Q: The target is the iron-containing alcohol dehydrogenase of Clostridium butyricum, and the binder is an antibody Fv made of a VH and a VL.
Target sequence: MLQQVEIKKLSNHTKNLGKSIFIVASPNGIKRTQSVIEESFYDTEKKLVFEAFNGECSKKEIDRLRQNLRENVCDIVIGIGGGKIFDTVKAVAYYEGIPVVR
Starting design: VH: EVQLVESGGGLVQPGGSLRLSCAASGYTFKVGDIHWVRQAPGKGLEWIGGINPKKGKTIFSPKFKGRFTISADTSKNTAYLQMNSLRAEDTAVYYCARSLNVYYLIYWGQGTLVTVSS VL: DIQMTQSPSSLSASVGDRVTITCRASSSSPDSYYHWYQQKPGKAPKLLIYSASLLQSGVPSRFSGSRSGTDFTLTISSLQPEDFATYYCQQSDFDTKPYTFGQGTKVEIK

In silico complex, binder last:
């Protein structure tokens, strides 16, 4: 799991990657990190889309996230949390042909 | 604690002017946009506009562009709504609220009443 | 100028009822954000749901939101006495940045 200090610097880690950012975390992970992430991207012209991870790296979950990402036209995926989230967002990014950040 | 407090409301005649203040505390004022939203008696919420206090950039609902201006004083952690050429239909409770990046309004002030009446 | 049309404009319900409020956007954009607010008389609005379906911290789990195209739904699974209020949907757009509220839905005790 990323430290809060690393989350505060998230805009620097995505500076050259994309404009529309799809952020996947557990429901509690979103609650813990959302304000810090939003503050990190304040005044950056980056669009943020948060989506809750439903617990399992499955084809159904990957397809759900890909559809949501497409509907929001995101061009980078960020996973926040543990290995299941990271494996899931890696698959989403692979199938959509876009960068992934952890 | 994030806190927004509006002030400056009151009774004003048609054609008059009024300046509302939104005093902010409990956070870094330059991090977060301040928005003005009004609610006429018995009516719904209506967004007026907002300001990025770091850069001073404003955005407005097309309905209010020209009559209302928004400014901020970062030394006082305060945003302002200047209202000119007021009309009876401008009678409302005026709220300020804070947003960051997902454009929802999470922290709201208590509102200040503006009554425009002859 | 995007319009948000809420339905119904009012409803009467009993404690324990499942309540559904719908909001429809006049057009959609991938850059649009959709939120739900609760407002009690004499109080400022309170954020309930952001980004169509994410529950704000401190909001009871009986509240939920969903999206199907330009149709947005707020659901209260089992209405409680403190839920009698007016509910607003709100749209904002990353590119154009107007904030547009629905006209509101008043939930009253039956």
């Amino acid at each position: 799991m990323l430290q809060q200090v690393e989350i505060k610097k998230l805009s620097n880690h995505t500076k050259n990657l994309g404009k529309s950012i799809f952020i996947v975390a557990s429901p509690n992970g979103i609650k813990r990190t959302q304000s810090v992430i939003e503050e990190s991207f304040y005044d950056t012209e980056k669009k943020l889309v948060f989506e809750a991870f439903n617990g399992e790296c499955s084809k159904k979950e990957i397809d759900r996230l890909r559809q949501n990402l497409r509907e929001n036209v995101c061009d980078i995926v960020i996973g926040i949390g543990g290995g299941k989230i990271f494996d899931t967002v890696k698959a989403v990014a692979y199938y959509e042909g876009i960068p992934v950040v952890r | 604690e994030v806190q927004l407090v509006e002030s400056g409301g009151g009774l004003v005649q048609p054609g008059g002017s009024l300046r509302l203040s939104c005093a902010a505390s409990g956070y870094t004022f330059k991090v977060g946009d301040i928005h003005w939203v009004r609610q006429a008696p018995g009516k719904g919420l209506e967004w007026i506009g907002g300001i990025n206090p770091k850069k001073g950039k404003t955005i407005f609902s097309p309905k209010f562009k020209g009559r209302f201006t928004i400014s901020a004083d970062t030394s006082k952690n305060t945003a302002y709504l200047q209202m000119n050429s007021l009309r009876a239909e401008d009678t409302a409770v005026y709220y300020c609220a804070r947003s960051l990046n997902v454009y929802y309004l999470i922290y709201w002030g208590q509102g200040t009443l503006v009554t425009v009446s002859s | 100028d995007i319009q948000m049309t809420q339905s119904p404009s009012s409803l009467s319900a009993s404690v324990g009822d499942r309540v559904t409020i719908t909001c429809r956007a006049s057009s959609s954009s991938p850059d649009s954000y959709y939120h739900w607010y609760q407002q009690k008389p004499g109080k400022a609005p309170k954020l309930l749901i952001y980004s169509a379906s994410l529950l704000q911290s401190g909001v009871p789990s009986r509240f939920s939101g969903s999206r199907s195209g330009t149709d947005f739904t707020l659901t209260i699974s089992s209405l409680q006495p403190e839920d009698f209020a007016t509910y607003y949907c709100q749209q904002s757009d990353f590119d154009t940045k107007p904030y547009t509220f629905g006209q509101g839905t008043k939930v009253e005790i039956k």
Every structure and outcome discussed here is computed, not measured; the binding effects are plausible, but they remain predictions.
Take the starting design as the reference, with residues numbered sequentially along each chain. The first substitution is VL Y33R, in CDR-L1. How does it fare?

A: It ranks level with the reference in the prediction, so the reference stays as it is. VL Y33 hydrogen-bonds through its side chain to the backbone of target L48 and rests against that leucine. R33 keeps the hydrogen bond but leans on target K47 instead. Both of those side chains are positive, so the retained bond may be offset by mild repulsion.

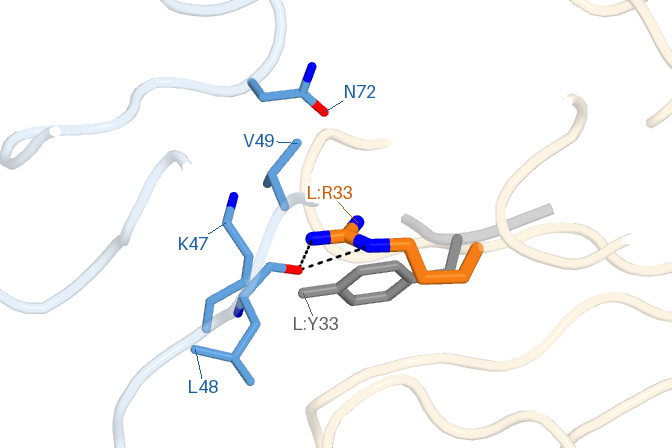
Close-up of VL Y33R near target K47 and L48, with the old side chain in gray, the new one in orange and the target's residues in blue. Dashes in these pictures mark polar contacts in a single prediction; a bond that most other predictions lack is treated as absent in the text.

Q: Next is VH D33E, in CDR-H1. The acid is kept, but its side chain grows by one carbon. What changes?

A: This design is predicted to bind far more weakly, and the substitution is dropped. In the reference, VH D33 hydrogen-bonds to target Y42 and sits against it. The model gives no dependable placement for E33, so its new contacts can't be read. Since charge is preserved, the likelier problem is the extra length.

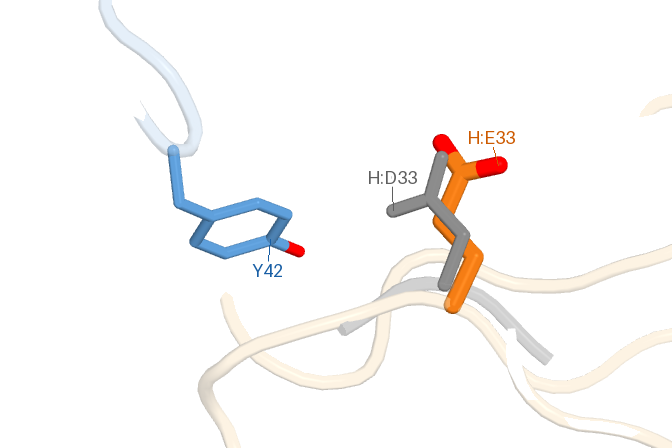
Close-up of VH D33E beside target Y42.

Q: What about VL L54D in CDR-L2, an acid in place of a greasy side chain?

A: It comes out behind in the prediction, and the reference keeps L54. That leucine lies against target F50, a nonpolar partner for a nonpolar side chain. D54 can't be placed with confidence. A charged group has little to offer a phenylalanine, which probably accounts for the drop.

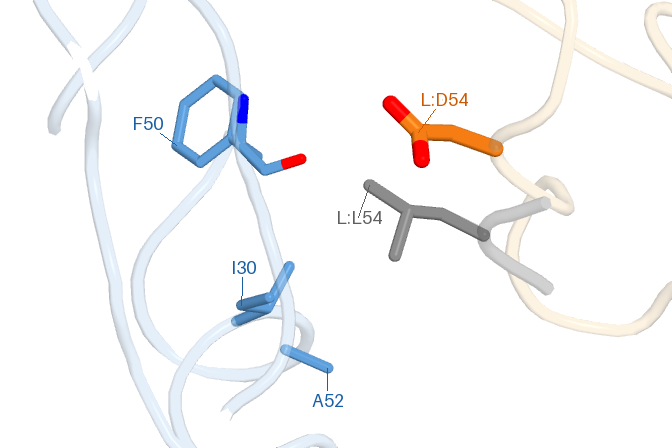
Close-up of VL L54D near target I30, F50 and A52.

Q: VH V31Q swaps a small nonpolar residue in CDR-H1 for a longer polar one. Does the target accept it?

A: Not well: the design is predicted to bind worse, so V31 stays. VH V31 touches target E39 and Y42. For Q31 the model offers no reliable position. Valine's compact, nonpolar surface seems the better match for the tyrosine ring, though that is an inference from the old contacts alone.

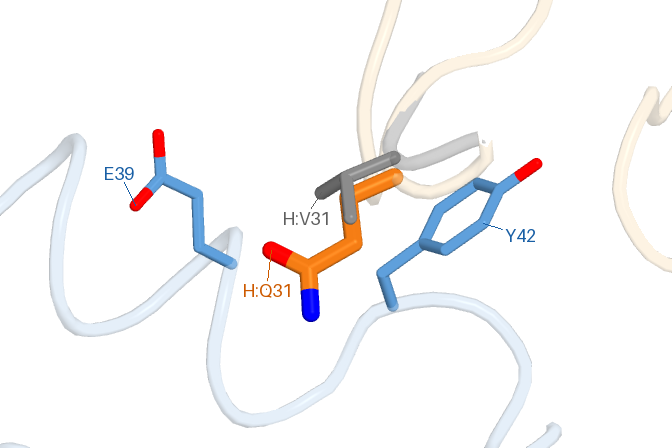
Close-up of VH V31Q near target E39 and Y42.

Q: In CDR-H3, VH L100H replaces leucine with a more polar ring. Where does that land?

A: It ranks lower than the reference and isn't carried forward. VH L100 lies along target E38 and E39, presumably against the carbon-rich parts of those side chains. H100 has no trustworthy placement in the model. One possible reading is that a flexible, ring-free side chain fits this spot better than a flat ring.

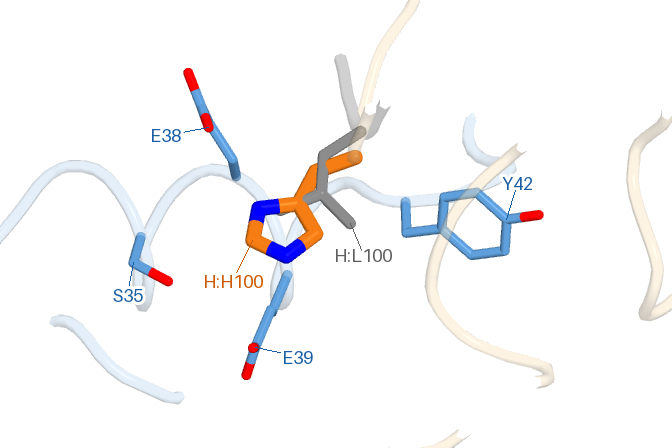
Close-up of VH L100H near target S35, E38, E39 and Y42.

Q: One position along in the same loop is VH N101V, which trades a polar side chain for a nonpolar one. What does the prediction say?

A: The design is predicted to bind more tightly, and V101 joins the reference. VH N101 hydrogen-bonds through its side chain to the backbone of target F41 and contacts F41 and L48. V101 gives up that bond but still touches both residues and adds E38. The backbones of V101 and its neighbor V102 now each hydrogen-bond to E38. A nonpolar side chain probably suits the nonpolar pair F41 and L48.

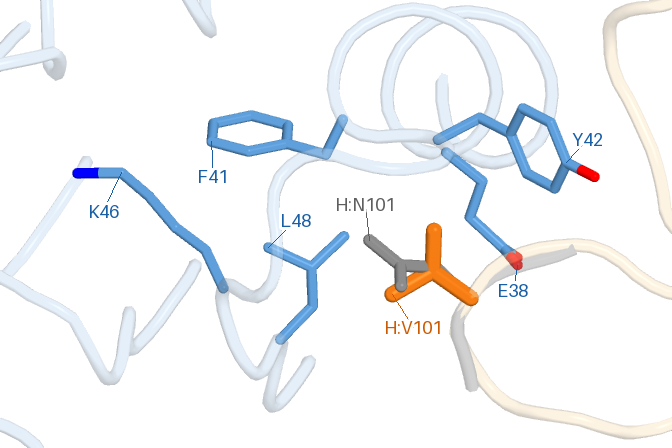
Close-up of VH N101V near target E38, F41 and L48.

Q: With V101 in the reference, consider VH V101N/Y104G. It restores asparagine at 101 and removes the whole side chain at 104, both in CDR-H3.

A: This pair is predicted to bind far more weakly, and the reference keeps V101 and Y104. V101 touches target E38, F41 and L48, while Y104 hydrogen-bonds to E38 and rests on it. Neither N101 nor G104 can be placed confidently. Glycine has no side chain with which to replace tyrosine's contacts, so some of the loss may come from there, but the two substitutions were made together and their shares can't be separated.

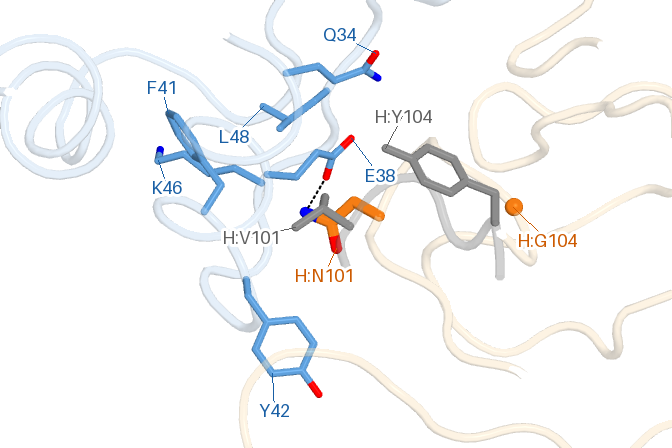
Close-up of VH V101N/Y104G near target Q34, E38, F41 and L48.

Q: Turning to CDR-L3, VL F94D puts an acid where an aromatic ring was, close to two target lysines. Could the charge help?

A: The prediction says no: the design ranks far lower, and F94 is retained. VL F94 spreads over target E45, K46 and K47. D94 might have been expected to attract the lysines, but the model finds no settled position for it. Losing the ring's broad surface probably costs more than a new negative charge returns, especially with E45 also nearby.

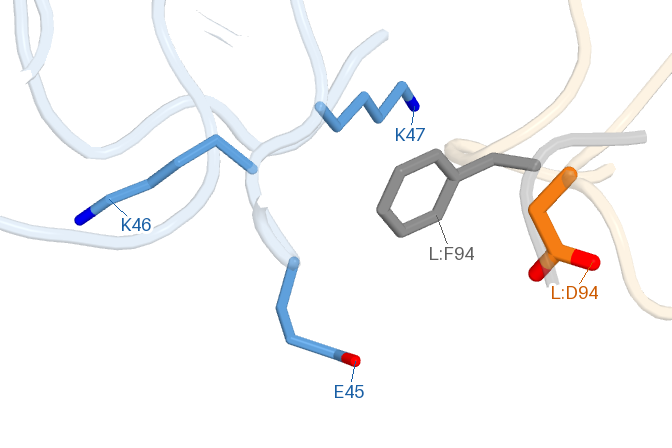
Close-up of VL F94D near target E45, K46 and K47.

Q: The next design changes both chains: VH L100F/VL L55G. One enlarges a CDR-H3 side chain, and the other strips a CDR-L2 side chain away.

A: It is predicted to bind worse than the reference, so neither substitution is kept. VH F100 still touches target E38 and E39, just as L100 does. VL residue 55 makes only a glancing contact with target K31 before and after, although its neighbor S57 loses its own contact with K31. With two changes made at once, the cause stays open.

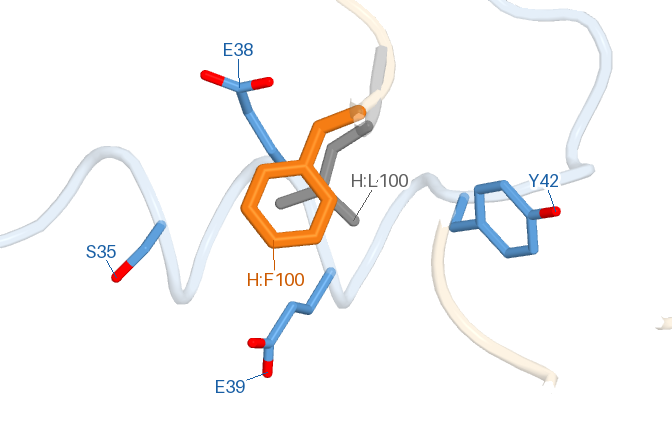
Close-up of VH L100F near target S35, E38, E39 and Y42.

Q: Then take VL L55G by itself. Does it account for that result?

A: Apparently not: alone, it is predicted to bind about as well as the reference, which still keeps L55. The contact with target K31 is slight with either residue, and VH Y104 gains a hydrogen bond to target Q34 without any visible benefit. By elimination, the earlier drop points to L100F, or to the two changes acting together. Like histidine before it, phenylalanine puts a ring at VH 100.

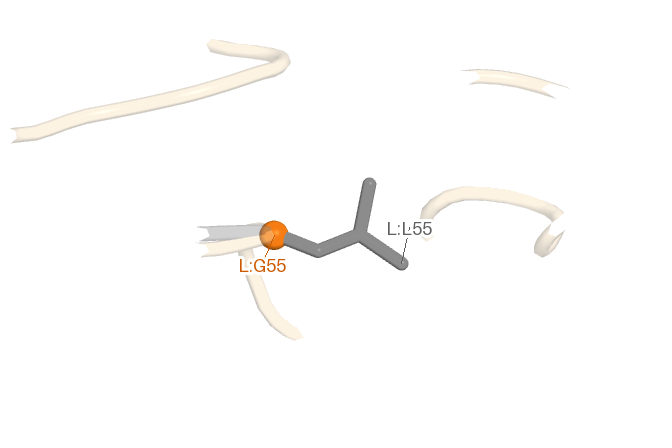
Close-up of VL L55G, with no target residue close enough to be drawn.

Q: VL Y50T is a framework substitution that replaces a large aromatic residue with a small polar one. What happens?

A: It comes out far ahead in the prediction, and T50 enters the reference alongside VH V101. VL Y50 hydrogen-bonds to target Q34 and rests against it, whereas T50 only grazes that residue. On contacts at position 50 alone, this looks like a loss. The one listed gain is nearby, where VL L54 now also reaches target I30. Perhaps the smaller side chain lets that leucine settle better, but the contacts don't fully explain so large an effect.

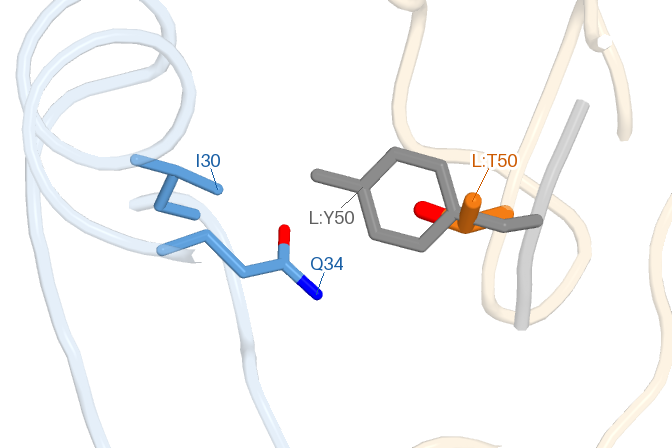
Close-up of VL Y50T near target I30 and Q34.

Q: Another two-chain design is VH K30T/VL P98L. The first removes a positive charge in CDR-H1, and the second replaces a proline in CDR-L3.

A: This design is predicted to bind better, and both substitutions are carried forward. The contacts offer almost no explanation. VH residue 30 has only a marginal contact with target Y42, whether lysine or threonine, and VL residue 98 has no lasting target contact in either form. Nothing here shows which of the two matters, or whether both do.

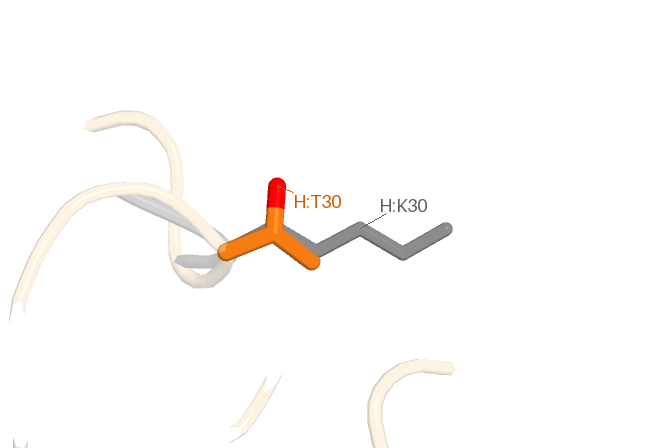
Close-up of VH K30T, with no target residue close enough to be drawn.

Q: Back at CDR-H1, VH D33M removes the acid altogether and puts in a long nonpolar side chain. How does that compare?

A: It is predicted to bind more weakly than the reference, and D33 remains. The aspartate's hydrogen bond to target Y42 disappears, leaving M33 with only a faint touch. The backbone of VH G32 picks up a hydrogen bond to Y42, while VH K55 loses its packing against target D43. Together with D33E, this suggests that position 33 needs a side chain that is both short and able to hydrogen-bond.

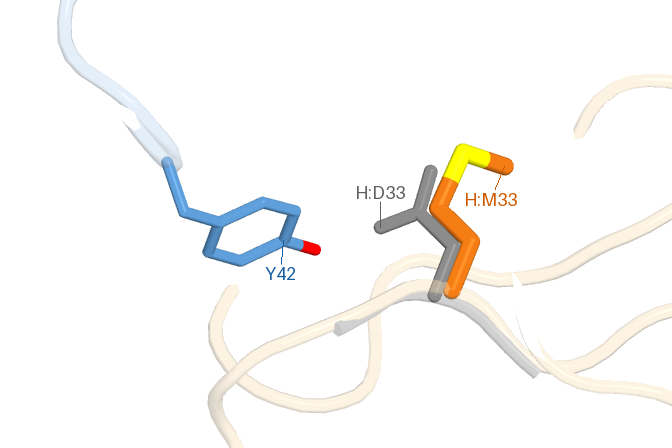
Close-up of VH D33M beside target Y42.

Q: VH N52S, in CDR-H2, shortens a polar side chain but keeps it polar. Is anything lost?

A: Nothing measurable in the prediction: it ranks about even with the reference, which keeps N52. Asparagine hydrogen-bonds to target Y42 and D43, while S52 keeps only the bond to Y42. Around it, VH K54 packs against D43, and K55 gives up its packing there but forms a salt bridge with target E45. These shifts may balance the lost bond.

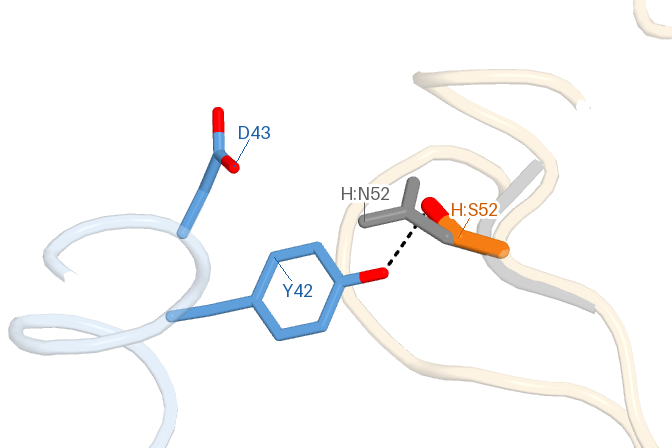
Close-up of VH N52S near target Y42 and D43.

Q: At the same position, VH N52K brings in a positive charge facing an acidic stretch of the target. Does that change the ranking?

A: No, it is predicted to bind about as well as the reference, so N52 stays. K52 exchanges the two hydrogen bonds for a salt bridge with target D43, and VH K55 loses its packing against that same residue. VH K54 and K55 already supply positive charge to D43, so another lysine may be largely redundant.

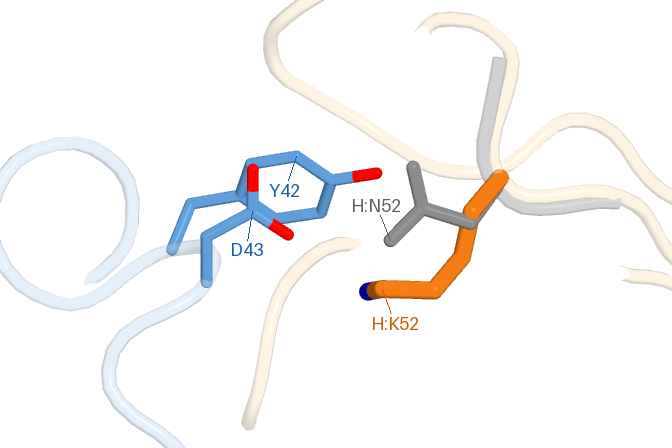
Close-up of VH N52K near target Y42 and D43.

Q: On the light chain, VL P30Q replaces a rigid proline in CDR-L1 with a flexible polar residue. What is the effect?

A: The prediction shows no real difference, and P30 is left in place. The contacts match too: either residue hydrogen-bonds through its backbone to target K47 and rests against target N72 and V73. Because that bond comes from the backbone, it doesn't depend on which side chain is present.

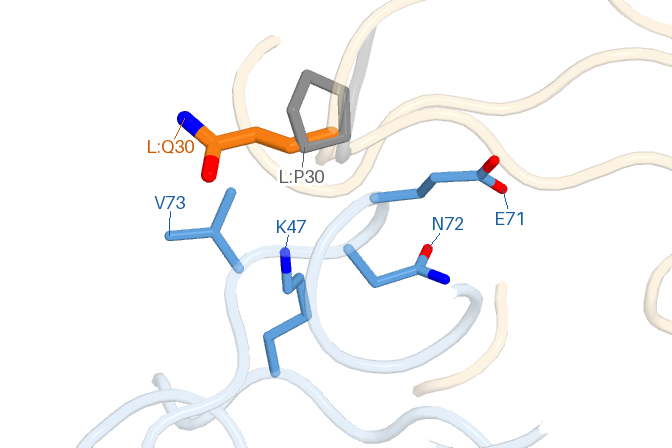
Close-up of VL P30Q near target K47, N72 and V73.

Q: VH N52R tries the other long, positive side chain at position 52. Does arginine do anything lysine doesn't?

A: Its contacts differ, but its ranking is again on a par with the reference, and N52 is kept. R52 holds the hydrogen bond to target Y42, packs against it and forms a salt bridge with target E45. VH G32 and VL K97 also gain contacts, to Y42 and E45 respectively. Against that, VH K55 loses its packing on D43 and V101 its contact with F41. The gains and losses plausibly cancel.

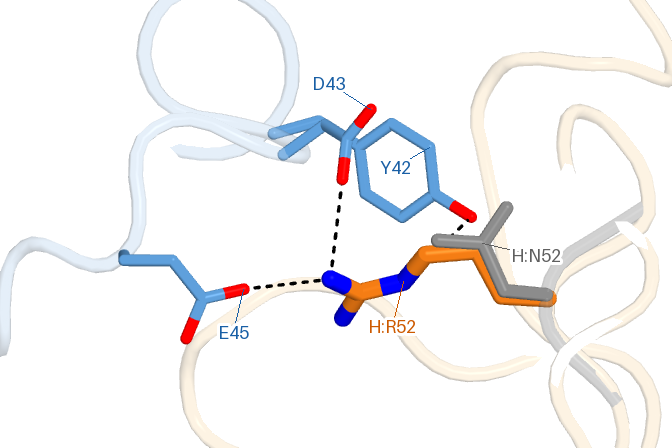
Close-up of VH N52R near target Y42, D43 and E45.

Q: VH R98S, at the start of CDR-H3, swaps a positive side chain for a small neutral one. What does the target make of it?

A: The design is predicted to bind less tightly, and R98 stays. Arginine forms a salt bridge with target E39; S98 has no lasting contact with the target, and VH V31 also loses its touch on Y42. Serine carries no charge to pair with the glutamate, which is the simplest explanation.

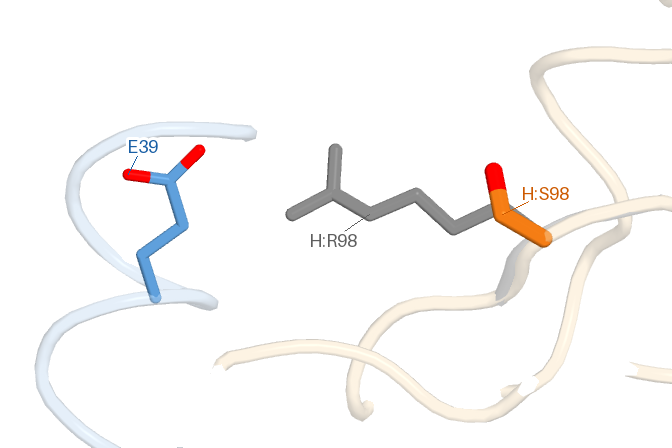
Close-up of VH R98S beside target E39.

Q: Which design is the overall best, then, and what does it carry?

A: It is the reference as it now stands, with VH K30T and N101V and VL Y50T and P98L. It is predicted to bind far more tightly than the starting design.
Final design: VH: EVQLVESGGGLVQPGGSLRLSCAASGYTFTVGDIHWVRQAPGKGLEWIGGINPKKGKTIFSPKFKGRFTISADTSKNTAYLQMNSLRAEDTAVYYCARSLVVYYLIYWGQGTLVTVSS VL: DIQMTQSPSSLSASVGDRVTITCRASSSSPDSYYHWYQQKPGKAPKLLITSASLLQSGVPSRFSGSRSGTDFTLTISSLQPEDFATYYCQQSDFDTKLYTFGQGTKVEIK

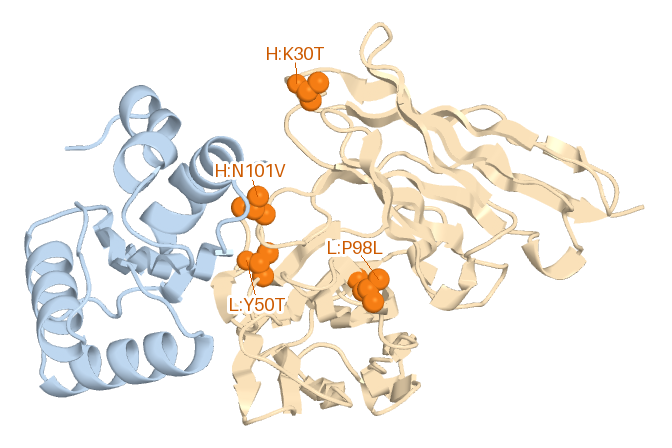
The whole final complex, with the target in pale blue, the binder in pale orange and the side chains that differ from the start as orange spheres.

Q: What does this target want from a binder?

A: The predictions favor a VH that answers the acidic side of the site. R98 should stay positive to pair with target E39. K54 and K55 form salt bridges with D43, though neither was varied. Position 33 favors aspartate for Y42, since both a longer acid and a nonpolar side chain rank lower. Position 31 favors valine over glutamine. Position 100 favors leucine: histidine ranks lower, and phenylalanine probably does too, though it was tried only alongside another change. At 101, valine beats asparagine next to F41 and L48. Y104 looks worth keeping for its contacts with E38, but its removal was tested only together with V101N.

On the VL, keep an aromatic ring at 94 over E45, K46 and K47, and a nonpolar side chain at 54 for F50 and I30. A small residue at 50 is strongly favored over tyrosine, even though it makes less contact itself. D31, which was never varied, pairs with K47.

Other positions are forgiving. VH 52 tolerates serine, lysine or arginine, and VL 30, 33 and 55 each accept the one substitution tried there, so these are places to adjust other properties at little predicted cost. The benefit of VH K30T/VL P98L remains unassigned.

What to avoid is an acid in place of VL L54 or F94, the loss of positive charge at VH 98, and any change to VH D33 that lengthens it or removes its hydrogen bond. Contact lists are also an imperfect guide: VL Y50T gives up contacts yet ranks far higher, while VH N52R gains several and gets nowhere.